How does a binder grip a surface where oily side chains sit among charged ones? It has to cover the former without stripping the latter of water and leaving them partnerless. That is the problem posed by a largely helical site on a DUF2249 domain-containing protein from Duganella, approached here with a nanobody. All structures and outcomes come from computation, not experiment.

Target sequence: MNSALAPGASSRLLDVGGLEPPEPMVRILEALDTLAPPERLRVLIDREPVPLYRILLRNGYQYHSAVTDEQRYQVTIWLADGA

Starting nanobody: QVQLVESGGGLVQAGGSLRLSCAASGNILRIFEAGWYRQTPGSQRELVATILLRASSNAGNTNYVDSVKGRFTISGDNAKNTVYLQMSSLKPEDTAVYYCNLLILDSRDRKLYEYWGQGTQVTVSS

The two are predicted to dock like this:
């Protein structure tokens, strides 16, 4: 319901469901190579990627995590505007 | 297996400069993230700087603790699997043991591992 409903917004979907660890984490980190404002990265993942969050925050990213209707997680990631 | 070698520490007068290096060797497919941390006796290890390295360049997204902004620069050299901390305008308050921390994708099993260096002493005299 939140900002995820904005059609045509600059966002990229990355579905890493069904992959064996650590492949989901690797794919997310690779995608960060090209993530820049105003683009957002929307990740669909089977388990909440708690270890990822500290990496994101300390490197200037922000995120929003939500449980989907199918009991998976959607993690939306973006680079916080300059300090 | 991966080994980290830190170097570049030492004694320097206030206002001076040092360049720390953290060279990784072994089964390395990619370094995703590097960080420099520092610790004084009786305190917790604190983050100084991080870089989220891009696969194809020596550039990356960087972040710094406020007390070192404008004085310290973190960088990487992917060809050498080496990360640096350039420290300028050093102050006595910067005296600490400095540790590098690397998040590495292992080339043998394609798993992520976090490695810490053994630390290098930086002493800034007034």
């Amino acid at each position: 319901m939140n900002s995820a409903l904005a059609p045509g917004a600059s966002s990229r979907l990355l579905d890493v469901g069904g992959l064996e660890p650590p492949e989901p984490m690797v794919r997310i980190l690779e995608a960060l190579d090209t993530l820049a404002p105003p683009e957002r990265l929307r990740v669909l993942i089977d388990r909440e990627p708690v270890p990822l969050y500290r990496i994101l925050l300390r490197n200037g990213y922000q995120y929003h995590s939500a449980v989907t209707d199918e009991q998976r997680y959607q993690v939306t990631i973006w680079l916080a505007d300059g300090a | 297996q991966v080994q980290l070698v830190e170097s570049g520490g030492g004694l320097v007068q206030a206002g001076g400069s040092l360049r720390l290096s953290c060279a990784a060797s072994g089964n390395i497919l990619r370094i995703f993230e590097a960080g420099w941390y520092r610790q004084t006796p009786g305190s917790q290890r604190e983050l100084v700087a991080t870089i989220l390295l891009r696969a194809s360049s020596n550039a990356g997204n960087t972040n710094y603790v406020d007390s070192v902004k404008g004085r310290f620069t973190i960088s990487g050299d992917n060809a050498k699997n080496t990360v640096y901390l350039q420290m300028s305008s050093l102050k006595p308050e910067d005296t600490a043991v400095y540790y590098c921390n690397l998040l590495i994708l292992d080339s043998r099993d394609r798993k992520l591992y976090e490695y810490w260096g053994q630390g290098t002493q930086v002493t800034v005299s007034s």

Numbering runs sequentially along each chain, with no antibody scheme. Every substitution is in the binder, and each mutant is compared with the parent sequence, the best design so far.

## Threonine at 52

Q: Would L52->T + R54->W + R110->N + E114->D outcompete the parent sequence?

A: No, it is predicted to lose badly, with no reliable pose. The parent's L52 rests against target L32, N59 and Y61, and its R110 forms salt bridges with target E23 and E30. Shrinking the first or neutralizing the second could be costly, but four substitutions share the blame.

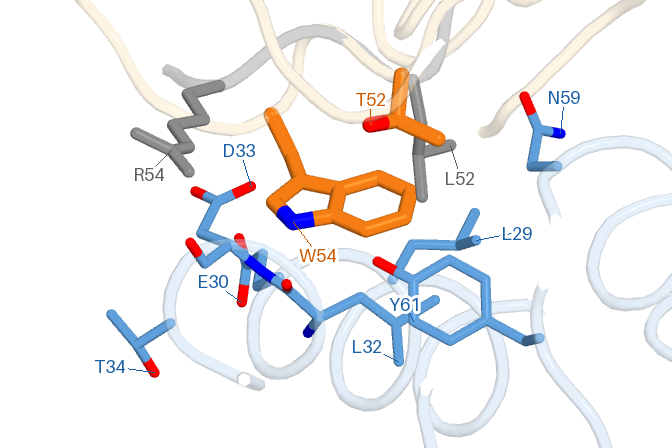
R54->W and L52->T overlaid on the parent's pose near target L32, D33 and Y61, with old side chains gray, new ones orange and target residues blue. Dashes in these pictures mark polar contacts in a single prediction; the text follows the consensus of the predictions, so the two can differ.

## Two valines

Q: Is it true that R54->V + L112->V leaves binding unaffected?

A: No, predicted binding drops sharply, and the pose becomes uncertain. Binder R54 only grazes target D33, whereas L112 covers target M25 and V26. Valine may be too short for that oily patch.

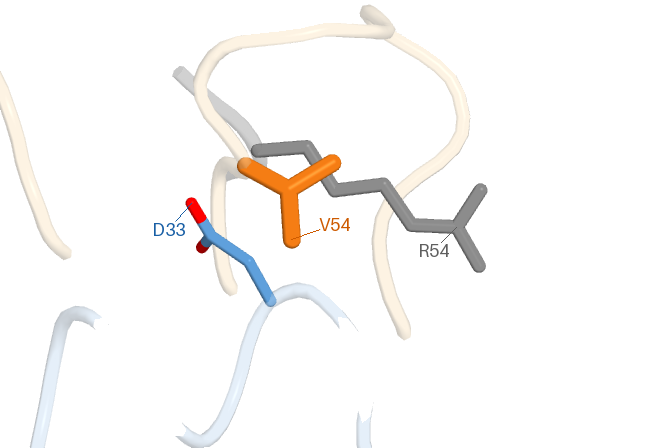
R54->V overlaid on the parent's pose beside target D33.

## Arginine and glycine

Q: How does predicted affinity change with E33->R + L52->G?

A: It falls steeply, leaving no dependable pose. Binder E33 pairs with target R58 and hydrogen-bonds to target N59. Arginine would bring like charges together, while glycine removes the leucine side chain entirely.

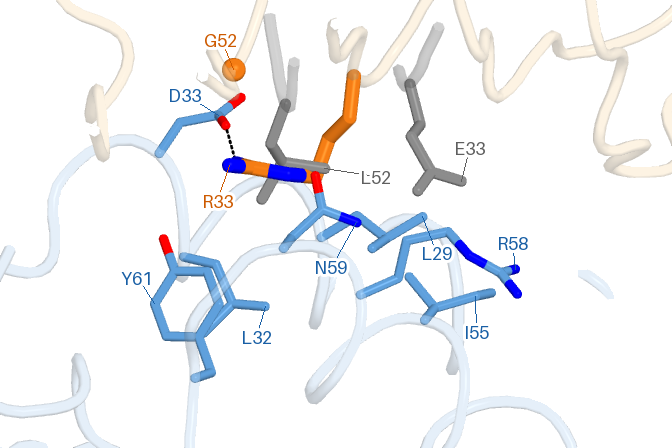
E33->R and L52->G near target L32, R58, N59 and Y61.

## Tyrosine and isoleucine

Q: Could you say whether the binder attaches better after L53->Y + L112->I?

A: It is predicted to attach less well. Position 53 still just brushes target D33, but I112 keeps target M25 and loses V26. Binder L52 also loses target L32, and L105 loses target V26. Isoleucine branches nearer the backbone, which may loosen the fit.

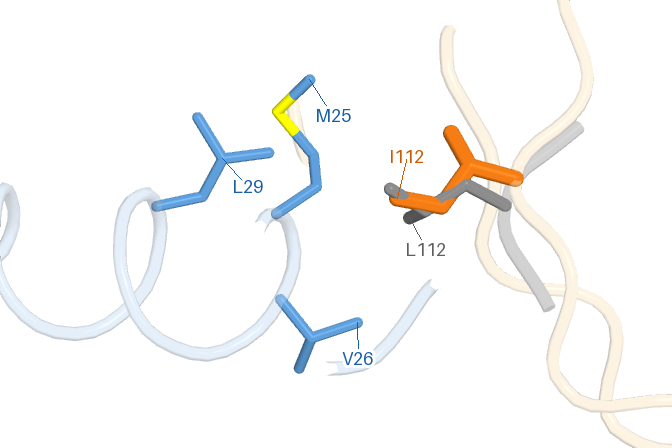
L112->I beside target M25, V26 and L29.

## Serine and lysine

Q: After T50->S + L53->K, does binding go down?

A: Yes, the prediction goes down. S50 retains threonine's hydrogen bonds to target N59 and the backbone of R58, but no longer nestles against R58. K53 remains marginal to target D33. The missing methyl group is a plausible cause.

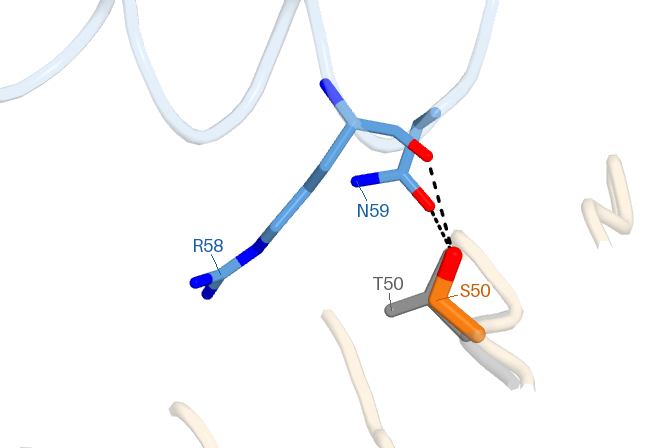
T50->S beside target R58 and N59.

## Aspartate and asparagine

Q: Is E33->D + L52->N predicted to strengthen or weaken binding?

A: To weaken it greatly, with no trustworthy pose. Aspartate keeps the charge but has less reach toward target R58. Asparagine resembles leucine in size, yet offers a polar amide to oily target L32.

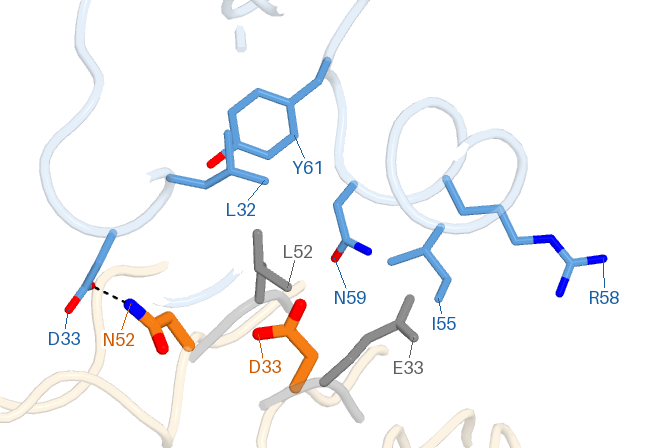
L52->N and E33->D near target L32, R58, N59 and Y61.

## Tryptophan and leucine

Q: Would F32->W + E33->L outcompete the parent sequence?

A: No, it is predicted to fall far behind, and its placement is unclear. Binder F32 lies against target V26, L29 and E30, where tryptophan may be too bulky. Leucine also gives up the salt bridge to target R58.

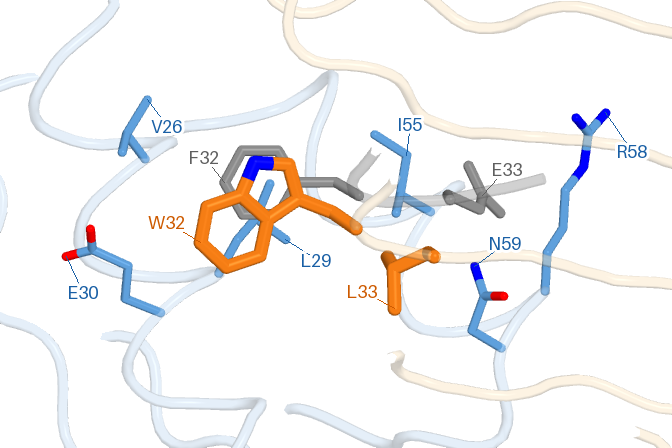
F32->W and E33->L near target V26, L29, E30 and R58.

## Two arginines

Q: Is it true that R30->T + R110->Y leaves binding unaffected?

A: No, modelled binding drops a long way, and no convincing pose emerges. Binder R30 pairs with target D33, and R110 with target E23 and E30. Removing both positive charges may leave this acidic helix short of partners.

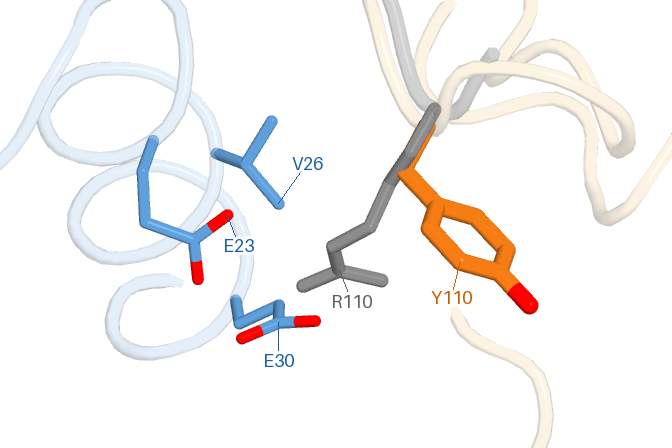
R110->Y overlaid on the parent's pose near target E23, V26 and E30.

## Positions 30 and 50

Q: How does predicted affinity change with R30->W + T50->V?

A: It falls, and the pose is in doubt. Tryptophan cannot form the salt bridge to target D33. Valine mimics threonine's shape but lacks a hydroxyl to offer target R58 and N59. Either loss could matter.

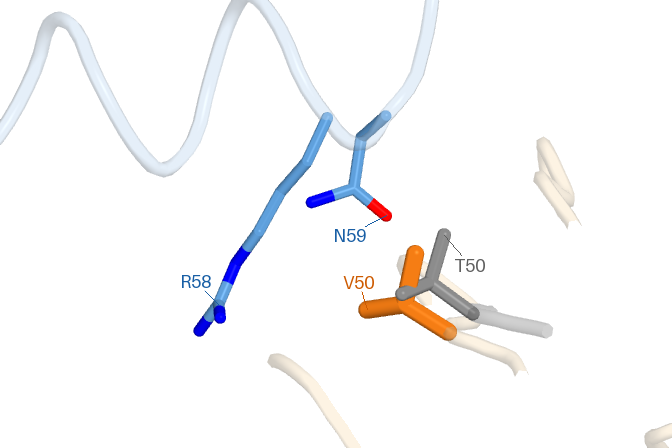
T50->V beside target R58 and N59.

## Valine, glutamate and lysines

Q: Could you say whether the binder attaches better after F32->V + L53->E + R54->K + R110->K?

A: It is predicted to attach far less well, without a settled pose. The lysines preserve charge, but valine may fall short of target V26 and L29, and glutamate could repel target D33.

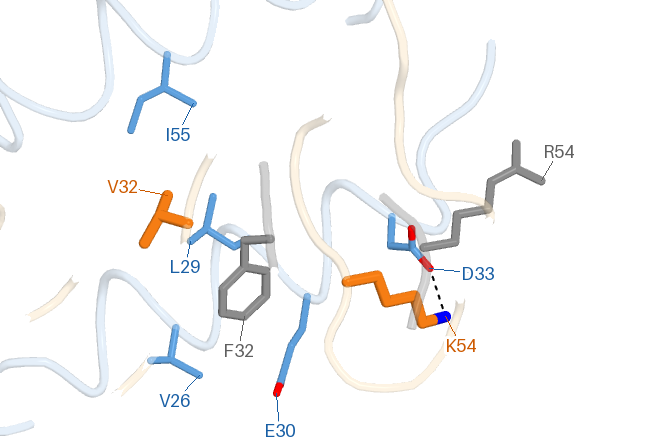
F32->V and R54->K near target V26, L29, E30 and D33.

## Tyrosine at 33

Q: After E33->Y + R110->N, does binding go down?

A: Yes, heavily in the prediction, and the pose is unresolved. Neither replacement can maintain the parent's salt bridges to target R58, E23 and E30. Tyrosine may also crowd the space beside target N59.

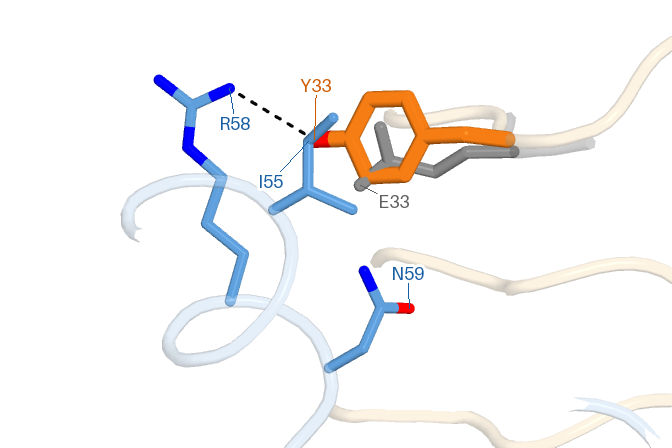
E33->Y near target I55, R58 and N59.

## Changes in CDR2 and CDR3

Q: Is I51->Q + L52->Y + N101->E + K111->F predicted to strengthen or weaken binding?

A: To weaken it severely, with no credible pose. Binder I51 and N101 make little or no target contact, while K111 leans on target P22. Tyrosine may overfill leucine's place between target L32, N59 and Y61, though nothing isolates it.

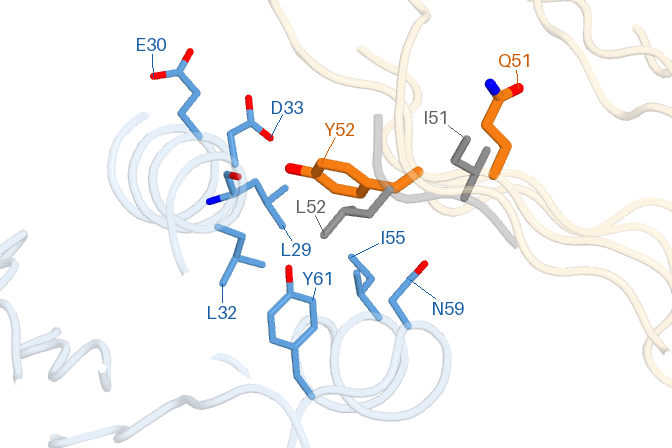
L52->Y and I51->Q near target L32, N59 and Y61.

## Two aromatic rings

Q: Would E33->F + R110->W outcompete the parent sequence?

A: No, it is predicted to lose by a wide margin and cannot be placed reliably. Large rings replace the charged partners of target R58, E23 and E30, perhaps without fitting well enough to compensate.

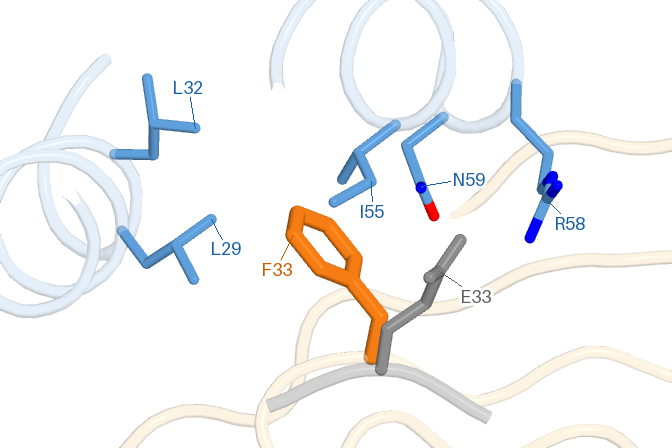
E33->F near target L29, I55, R58 and N59.

## Threonine and asparagine

Q: Is it true that I51->T + R54->N leaves binding unaffected?

A: No, predicted binding rises. Where binder R54 only skimmed target D33, N54 sits against it and hydrogen-bonds to its backbone. T51, like isoleucine, hardly meets target N59. The short amide is the likelier contributor, and both substitutions enter the parent sequence.

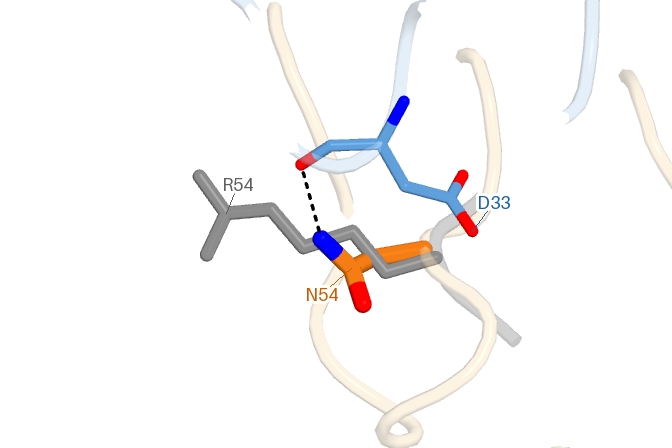
R54->N beside target D33.

## Arginine and phenylalanine

Q: How does predicted affinity change with F32->R + L53->F?

A: It plunges, and the pose becomes unreliable. Arginine might reach target E30, but would bring a charge onto oily V26 and L29. That seems a likelier problem than the change at peripheral binder position 53.

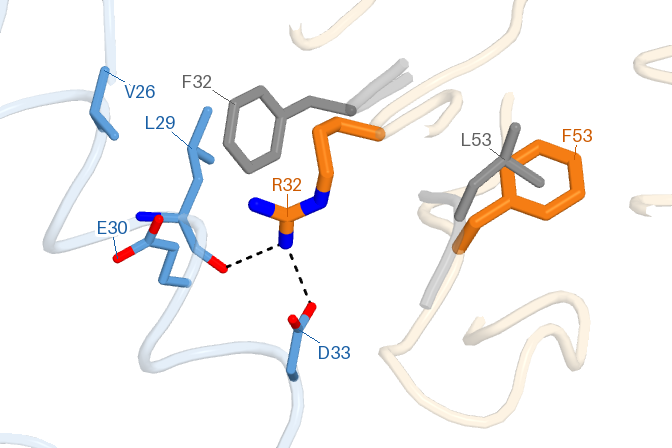
F32->R and L53->F near target V26, L29, E30 and D33.

## Two acids

Q: Could you say whether the binder attaches better after N58->D + K111->E?

A: Yes, it is predicted to attach better. Binder position 58 has no steady target contact either way, E111 leans on target P22 as lysine did, and binder F32 loses target V26. These contacts do not explain the gain. Both substitutions are kept.

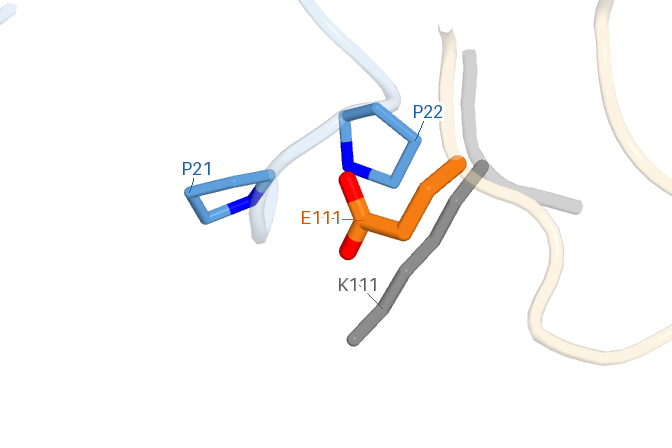
K111->E beside target P21 and P22.

## Changes in all three loops

Q: After F32->M + E33->V + L53->R + R110->Y, does binding go down?

A: No, the prediction goes up, and this mutant becomes the parent sequence. M32 reaches target V26 and L29, where phenylalanine had been touching L29 and E30. V33 gives up target R58 and N59 to settle against L29. Y110 trades its predecessor's salt bridge with target E23 for a hydrogen bond and covers P22. R53 makes no steady contact.

Elsewhere, binder R30 switches from target D33 to E30, L47 meets target R58, and N54 gains a hydrogen bond to D33. Binder N61 loses target L79, and L112 loses V26. Compact valine may fit where larger replacements did not, and Y110, earlier part of a losing pair, may need R30 present. No single substitution can be credited.

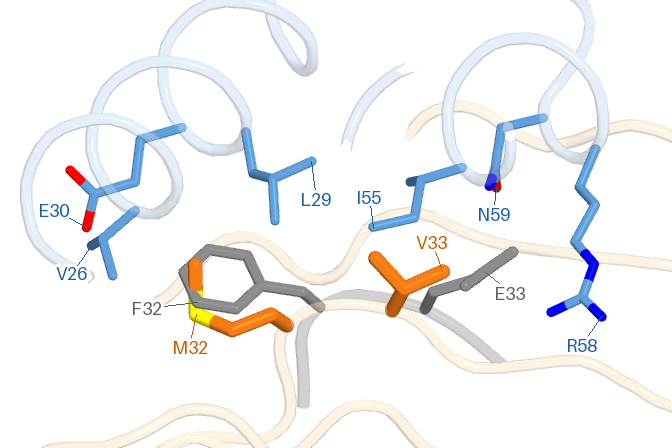
F32->M and E33->V near target V26, L29, E30 and R58.

## Aspartate and phenylalanine

Q: Is L103->D + L112->F predicted to strengthen or weaken binding?

A: To weaken it greatly. Binder L103 only brushes target L29 and I55, while D103 contacts I55 and gains a salt bridge with target R54. But F112 keeps only M25, losing target P22. Despite other new contacts, binder V33 loses target L29, L105 loses V26, and Y110 loses its hydrogen bond to E23. The new ion pair apparently cannot repay the disturbed fit.

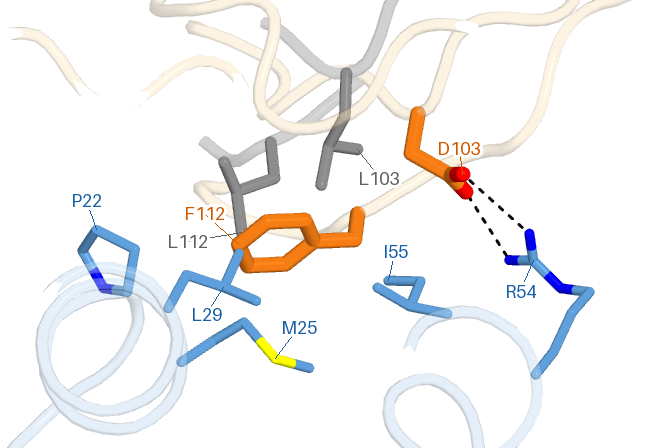
L112->F and L103->D near target P22, M25, L29, R54 and I55.

## What the target wants

The best design carries F32->M + E33->V + I51->T + L53->R + R54->N + N58->D + R110->Y + K111->E. It is predicted to bind far better than the start, with a confidently modelled interface.

Final nanobody: QVQLVESGGGLVQAGGSLRLSCAASGNILRIMVAGWYRQTPGSQRELVATTLRNASSDAGNTNYVDSVKGRFTISGDNAKNTVYLQMSSLKPEDTAVYYCNLLILDSRDYELYEYWGQGTQVTVSS

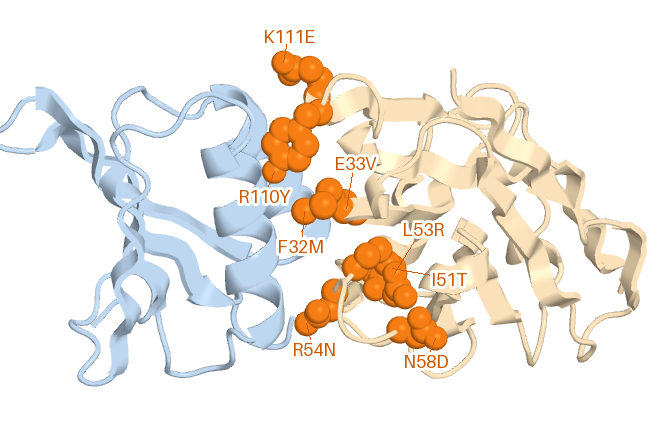
The final complex, with the target pale blue, the binder pale orange and side chains differing from the start as orange spheres.

The predictions favor modestly sized hydrophobic side chains over the target's oily patch: binder M32, V33 and L105 on V26 and L29, L112 on P22 and M25, and L52 against L32 and Y61. Around it, they favor well-placed polar partners. Binder R30 pairs with target E30, N54 and N61 hydrogen-bond to D33, and Y110 to E23. Target R58 is held by binder Y37, L47, T50 and N63, while binder E114 pairs with both R54 and R58 on the target.

The predictions discourage replacing binder R30, T50, L52 or L112, putting large rings at 33, or adding charge at 32, although each of these changes was tested only alongside others. They also caution against counting on salt bridges, which appear to be worth less here than a close fit over the oily patch.